The target is holo-[acyl-carrier-protein] synthase from Actinomycetota.

Target sequence: MERVRSPTAGPLGRPRRVRRYRCGVTEGVRSSSDAGVVGIGTDLVDVDRFRTVLQRRPSVADRLFTPHERTYAERAADPAARLAARFAAKEAALKALGYGLGGMRMAEIEVVRDDDGRPELVLHGAARSTAATHGVSRWLVSLSHTDHLAQATVVALGK

Starting minibinder sequence: RGYKYSPELLEIAEEMSAGFRAAVKASDDEAVQELYDTFDARLRRARRKAVREGDQESIDSADYIFSLLIWIYANYGLGDKAAALKGIDALLS

The two are predicted to dock like this:
């Protein structure tokens, strides 16, 4: 185990600054600090634990997932991994909005598949309105899982 | 926009907050299961009453508190007490 140096050096750390430089351009320099990204969230879900939650209380799935999400998951031999990934995506979306639990129902944050089979995030009802209030107009989502862990990363994008 | 809770829903949210906070911090699995059942039933009754009365604000508030009930329960079952506690904190924020 490596020892961390004395606390007297810890909290002040060296400042780290990202300098932006536009080579050769003398007309207006624009900051890109506000461009595009409202937030990012990631989440990990233990598949075995999530299966246990759903087995103990099957109605929990009805409150967490749309019929379309449940139907998609049921095509797998073990629906729990697909449902865990969708739960992770919903949690990641909330984290991307800065932990905004207000006004959102988890089933209103829907994972769908596009024509190429890529996951997409579609928000409905109050969840859609809340996201719009935070300046979100688009979502990116990526899902992955093993037999034991499901992961989602979500990026909330503005105009 | 925060939700304005009716007196009934405020009482439910207060009791949920206190009960789940104690049970989650103590890792009391049986208490969490009992609390889920208790408040699921109470929220269903409160929501049905709001529907009969045409009280849309209470319907929306009940649905929000339901979403927090599910958040608390699912995250506790996943072993994520910190996330469960965030949902508990949101009940009265």

All structures and effects on binding are computed predictions, not measurements.

Round 1 tests Tyr3→Thr/Gly87→Ile. Binder Tyr3, in a loop, rests on target Gly103, and Gly87 in helix 4 grazes target Leu101. The pair is predicted to compromise affinity severely and is dropped. Neither new residue holds a contact, and binder Tyr64, Leu68 and Ala90 leave target Leu101, suggesting a loosened grip on that target loop.

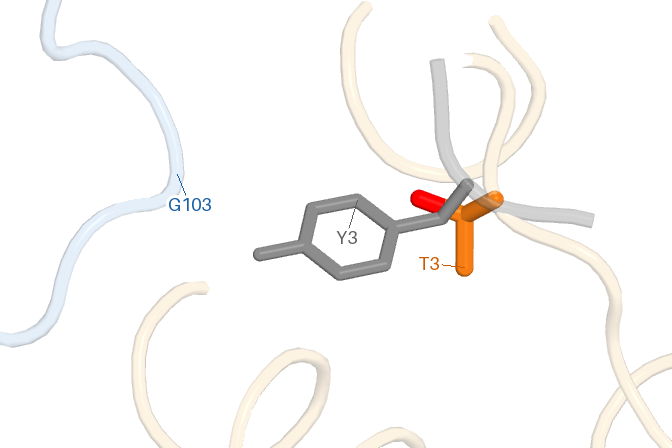
Tyr3→Thr near target Gly103, with the old side chain gray, the new one orange and the target blue. The close-ups each come from a single predicted structure, whose polar contacts are dashed; the discussion ignores those that don't recur across predictions.

Round 2 tests Tyr3→Leu/Leu78→Phe. Binder Tyr3 meets target Gly103, while Leu78 in helix 3 nestles among target Val45, Arg49, Phe50 and Phe87. Were the binder to take on both, the expected result would be a large loss of binding, so the start stands. Leu3 is disengaged, Phe78 misses target Val45, and the binder shifts, perhaps because the ring fits this pocket poorly.

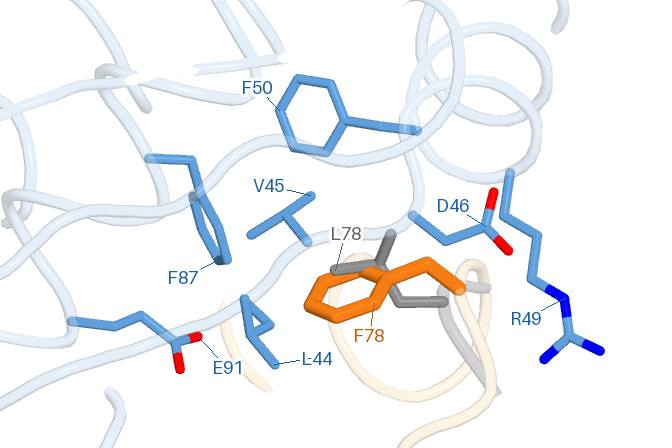
Leu78→Phe near target Val45, Arg49, Phe50 and Phe87, with the old binder laid onto the new pose.

Round 3 tests Trp71→Tyr/Ala74→Ile in helix 3. Trp71 lies against target Glu91, Leu94, Leu101 and Met106, and Ala74 against target Phe87. The variant is modelled as an improved binder and becomes the best design so far. Tyr71 hydrogen-bonds to target Glu91, and Ile74 additionally reaches target Phe50, Val53 and Leu64. Either the new bond or the fuller hydrophobic packing could be responsible.

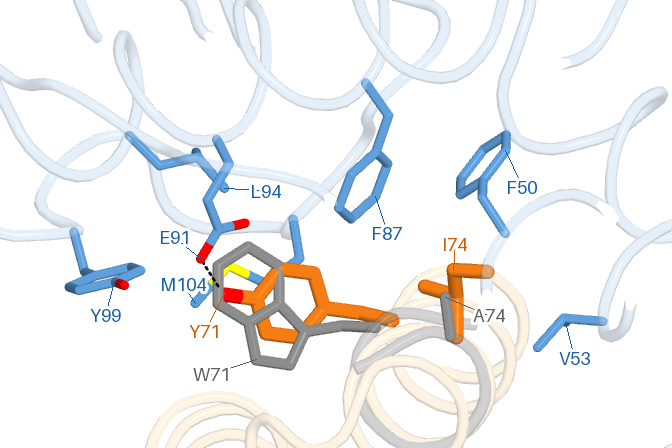
Trp71→Tyr/Ala74→Ile with target Phe50, Val53, Phe87, Glu91 and Leu94.

Round 4 tests Tyr3→Leu/Gly77→Gln. Tyr3 now has no stable contact, and Gly77 in helix 3 skims target Arg49 and Val53. The changes lower predicted affinity and are dropped. Gln77 leans on target Val53 and Leu3 stays free, so the contacts do not explain the loss.

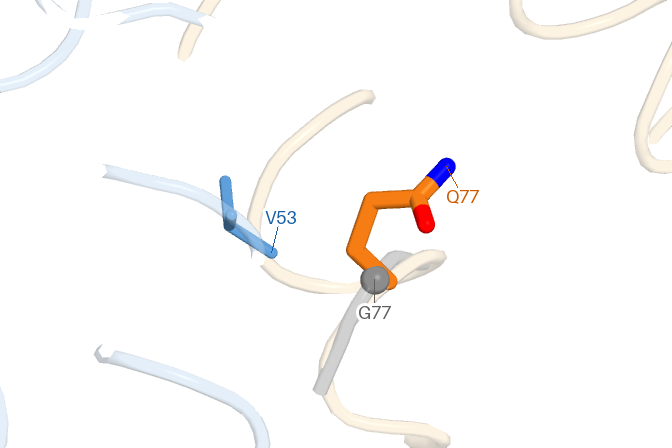
Gly77→Gln beside target Val53.

Round 5 tests Arg44→Asp/Phe66→Gln. Arg44 in helix 2 holds a positive charge near target Arg63, on which Phe66 of helix 3 rests. Adopting both would be expected to weaken binding, so neither is kept. The like-charge pairing goes and Gln66 still meets that arginine, but binder Tyr71 loses its bond to target Glu91. Glutamine may support the interface less well than a ring.

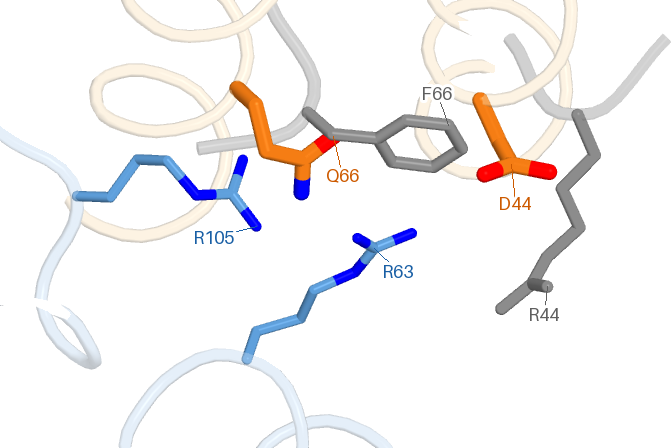
Arg44→Asp/Phe66→Gln with target Arg63 and Arg105.

Round 6 tests Tyr36→Phe/Phe66→Leu. Tyr36 in helix 2 lies along target Arg57, and Phe66 along target Arg63. The variant is modelled as equivalent to the best design so far and is set aside. Phe36 preserves its contact, whereas Leu66 only brushes the target.

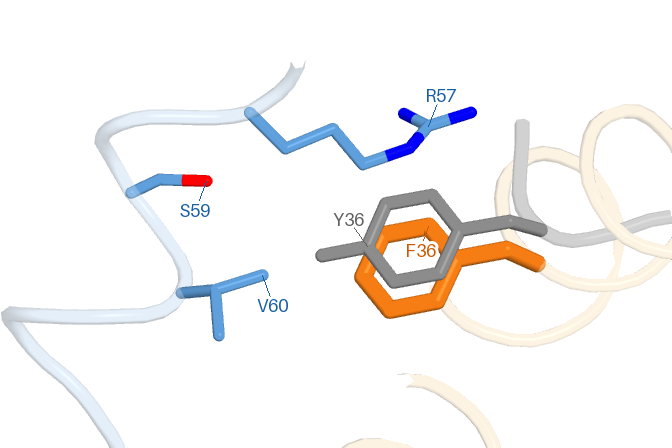
Tyr36→Phe with target Arg57, Ser59 and Val60.

Round 7 tests Tyr73→Trp/Gly77→Asp in helix 3. Tyr73 covers target Val53 and Val60 and hydrogen-bonds to Arg57, while Gly77 skims target Arg49 and Val53. The pair leaves predicted affinity about level and is not kept. Asp77 forms a salt bridge with target Arg56, but Trp73 lacks the hydrogen bond, so gains and losses may cancel.

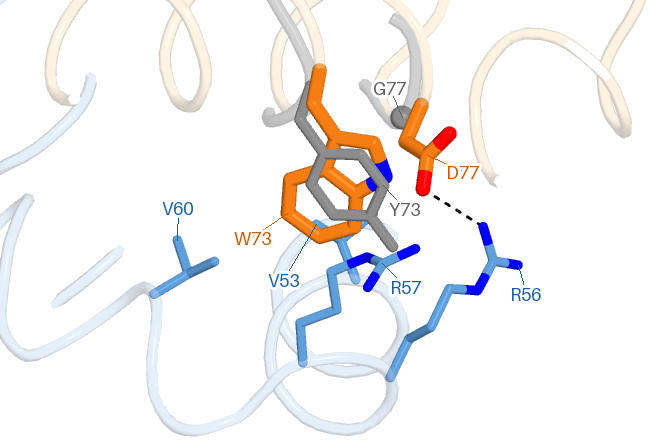
Tyr73→Trp/Gly77→Asp with target Val53, Arg56, Arg57 and Val60.

Round 8 tests Tyr36→Phe/Ile74→Val. Tyr36 touches target Arg57, and Ile74 touches target Phe50, Val53, Leu64 and Phe87. With both in place, the computed result is an improvement in binding, and they are carried forward. Phe36 retains target Arg57, Val74 retains target Phe50 and Phe87, and binder Tyr3 returns to target Gly103. Since Phe36 also featured in a neutral pair, a better fit of valine is plausible but unproven.

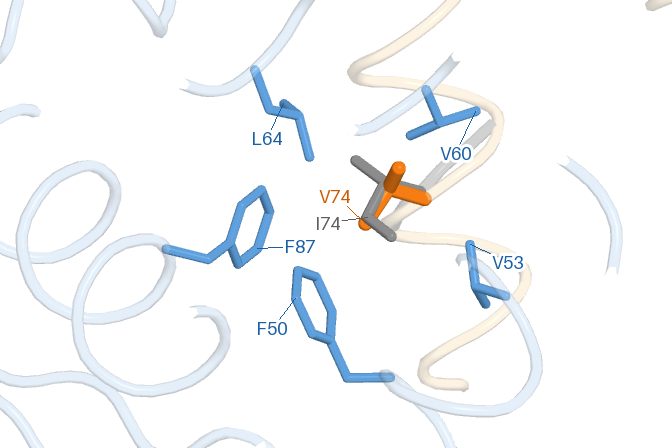
Ile74→Val among target Phe50, Val53, Val60, Leu64 and Phe87.

Round 9 tests Asp37→Tyr/Asp63→Gln. Asp37 in helix 2 forms a salt bridge with target Arg57, and Asp63 in helix 3 grazes target Arg63 and Arg105. The variant is modelled as a compromised binder and is dropped. Gln63 meets target Arg105, but the bridge is gone. Removing acids probably suits this arginine-rich surface poorly.

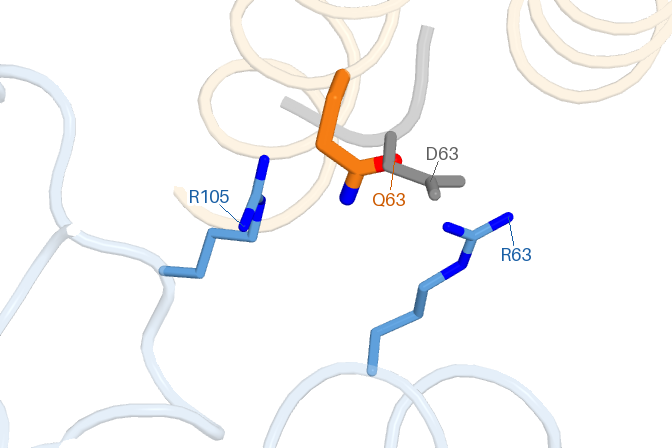
Binder Asp63→Gln with target Arg63 and Arg105.

Round 10 tests Ile70→Val/Leu78→Met in helix 3. Ile70 sits on target Val60, Arg63 and Leu64, and Leu78 occupies the pocket by target Val45 and Phe50. The changes spare predicted affinity but are not adopted. Val70 keeps the same partners and Met78 still meets target Phe50 and Phe87, suggesting tolerance for similar nonpolar side chains.

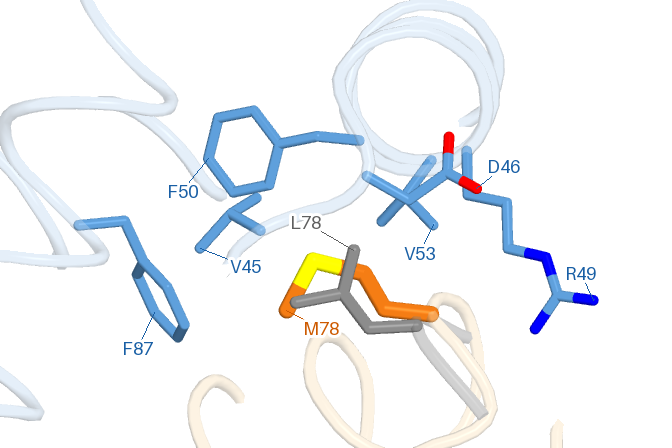
Leu78→Met among target Val45, Arg49, Phe50 and Phe87.

Round 11 tests Tyr64→Phe/Phe66→Trp, at helix 3 positions touching target Gly103 and Arg63, respectively. Were the binder to take these on, a loss of binding would be expected, so both are dropped. Each new ring retains its partner, leaving the cause unclear.

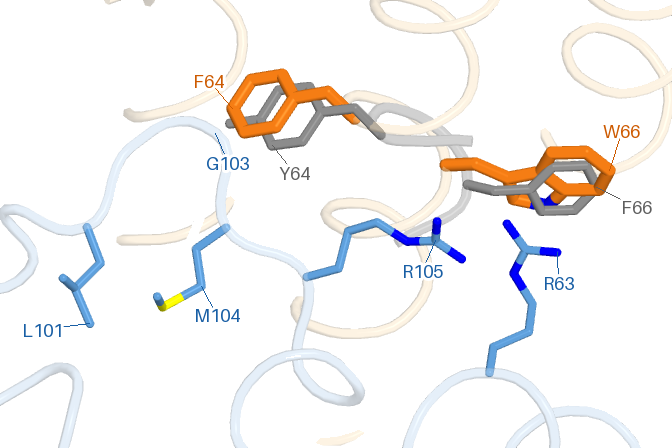
Tyr64→Phe/Phe66→Trp with target Arg63, Gly103, Met104 and Arg105.

Round 12 tests Gln33→Glu/Arg44→Trp in helix 2. Gln33 hydrogen-bonds to target Arg56 and Arg57, and Arg44 lies near target Arg63. The variant roughly matches the best design so far in predicted binding and is set aside. Glu33 forms salt bridges with target Arg56 and Arg57, while Trp44 finds no lasting partner. The bridges may add little over the hydrogen bonds they replace.

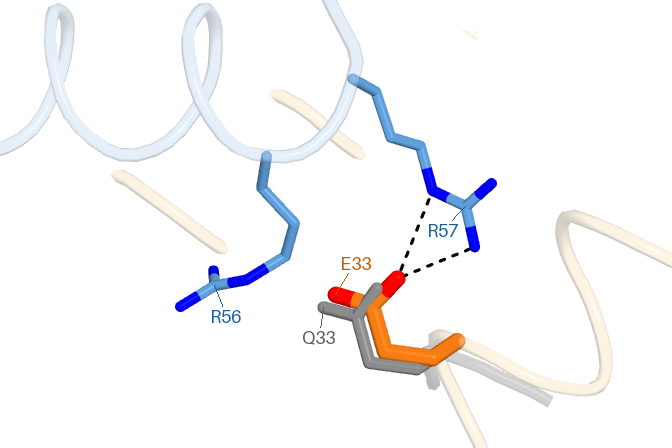
Gln33→Glu with target Arg56 and Arg57.

Round 13 tests Arg47→Lys/Asn75→Ala. Arg47 in helix 2 has no stable contact, whereas Asn75 in helix 3 hydrogen-bonds to target Glu91. The pair compromises predicted affinity and is dropped. Ala75 loses that bond and Lys47 brings positive charge near target Arg63, either of which could be costly.

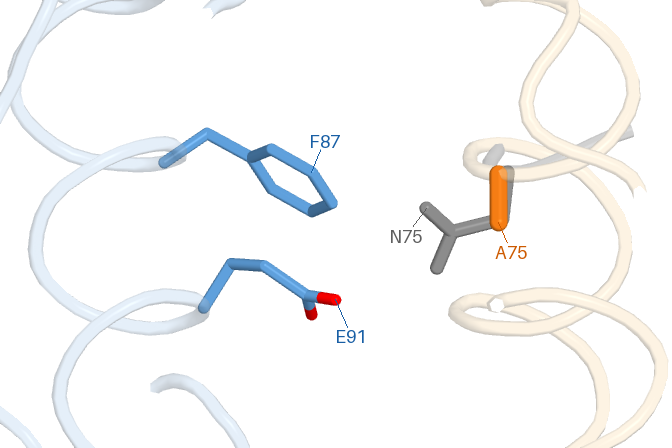
Asn75→Ala with target Phe87 and Glu91.

Round 14 tests Tyr3→Ser/Ala83→Lys. Tyr3 hydrogen-bonds to the backbone of target Gly103, and Ala83 in helix 4 brushes target Glu91. Taking on both would leave computed binding much the same, and neither is kept. Lys83 forms salt bridges with target Asp43 and Glu91, a gain possibly offset by nearby target Lys95 and the lost Tyr3 contact.

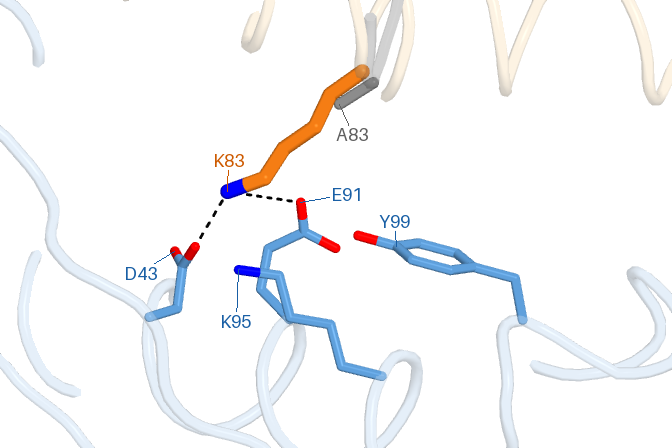
Ala83→Lys with target Asp43, Glu91, Lys95 and Tyr99.

Round 15 tests Arg1→Ser/Ile70→Ala. Arg1, at the binder's N-terminus, has no lasting partner, and Ile70 sits on target Val60, Arg63 and Leu64. The variant is predicted to be an improved binder and is carried forward. Ser1 meets target Gly102, and Ala70 keeps the isoleucine's partners. Binder Tyr64 gains target Met104 and Arg105, and binder Ser67 bonds to the backbone of target Met106. The smaller side chains may let the binder settle against this loop.

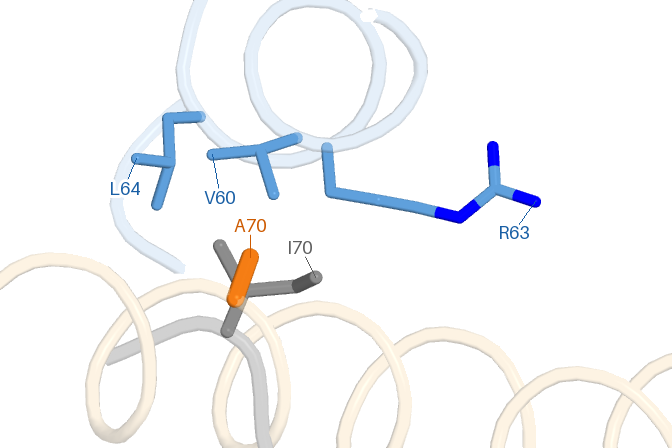
Ile70→Ala with target Val60, Arg63 and Leu64.

Round 16 tests Gly19→Lys/Asp40→Arg. Gly19 in helix 1 makes no stable contact, and Asp40 in helix 2 grazes target Ser59. The changes have little effect on predicted affinity and are not kept. Lys19 stays free, and Arg40 hydrogen-bonds to that serine with no evident net benefit.

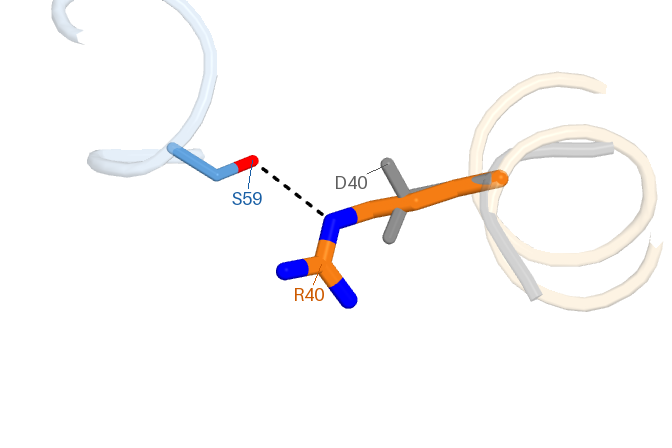
Asp40→Arg beside target Ser59.

Round 17 tests Gln33→Glu/Phe36→Tyr. Gln33 bonds to target Arg56 and Arg57, and Phe36 rests on target Arg57 and Val60. Were both adopted, essentially no change in binding would be expected, so they are set aside. Glu33 pairs with both arginines, and Tyr36 hydrogen-bonds to target Ser59 and Arg63. These polar contacts may only repay the cost of displacing water.

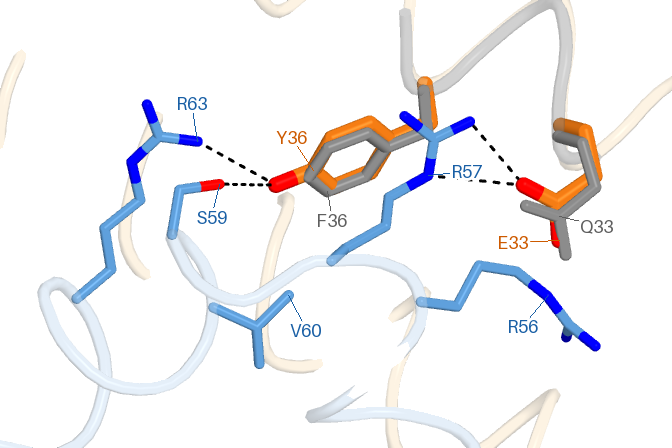
Gln33→Glu/Phe36→Tyr with target Arg56, Arg57, Ser59, Val60 and Arg63.

Round 18 tests Phe66→Tyr/Ser67→Ala. Phe66 lies on target Arg63, while Ser67 touches target Arg105 and bonds to the Met106 backbone. The variant is modelled as equivalent to the best design so far and is not adopted. Both new residues keep the packing, and the lost hydrogen bond appears dispensable or compensated.

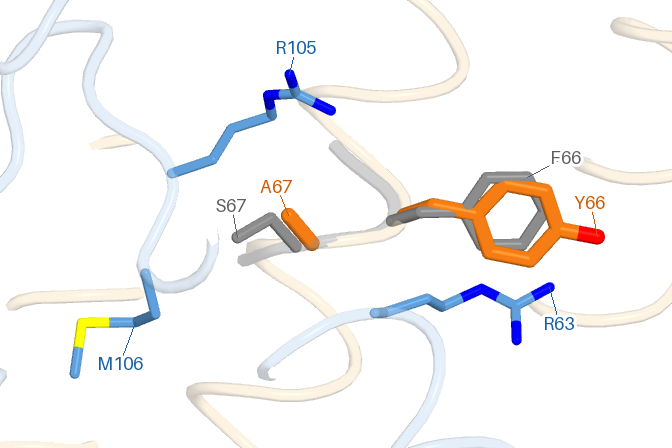
Phe66→Tyr/Ser67→Ala with target Arg63, Arg105 and Met106.

The best design overall comes from round 15. It carries Arg1→Ser/Tyr36→Phe/Ile70→Ala/Trp71→Tyr/Ala74→Val and is predicted to bind far better than the start, with a confidently modelled interface.

Final sequence: SGYKYSPELLEIAEEMSAGFRAAVKASDDEAVQELFDTFDARLRRARRKAVREGDQESIDSADYIFSLLAYIYVNYGLGDKAAALKGIDALLS

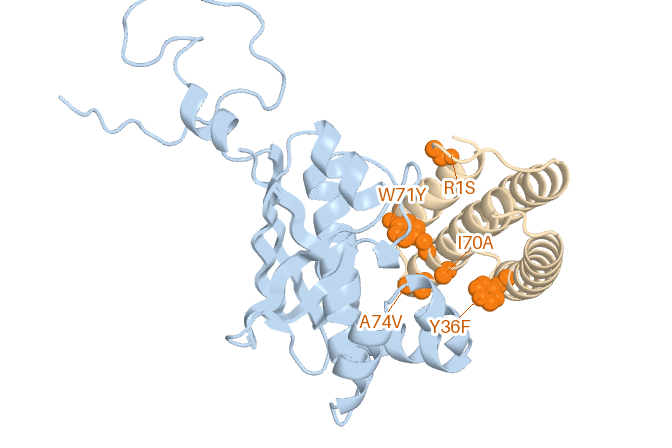
The final complex, with the target pale blue, the binder pale orange and side chains that differ from the start as orange spheres.

The predictions favor a binder whose helix 3 lays modest nonpolar side chains on the target's hydrophobic face: Ala70 against target Val60 and Leu64, and Val74 and Leu78 against target Phe50 and Phe87. Beside them, they favor hydrogen-bond donors, Tyr71 and Asn75, facing target Glu91. Target Arg56, Arg57 and Arg63 are met by rings at binder positions 36, 66 and 73, an acid at 37, and glutamine or glutamate at 33. Binder Ser1, Tyr3 and Tyr64 hold the loop around target Gly103.

Because the changes come in pairs, individual preferences remain inferences. On that footing, the predictions disfavor phenylalanine at binder position 78, glutamine or tryptophan at 66, removing Asp37 or Asn75, and replacing Tyr3 without a compensating contact. Added salt bridges bring no clear net gain, so the predictions favor close fit over extra charge pairs.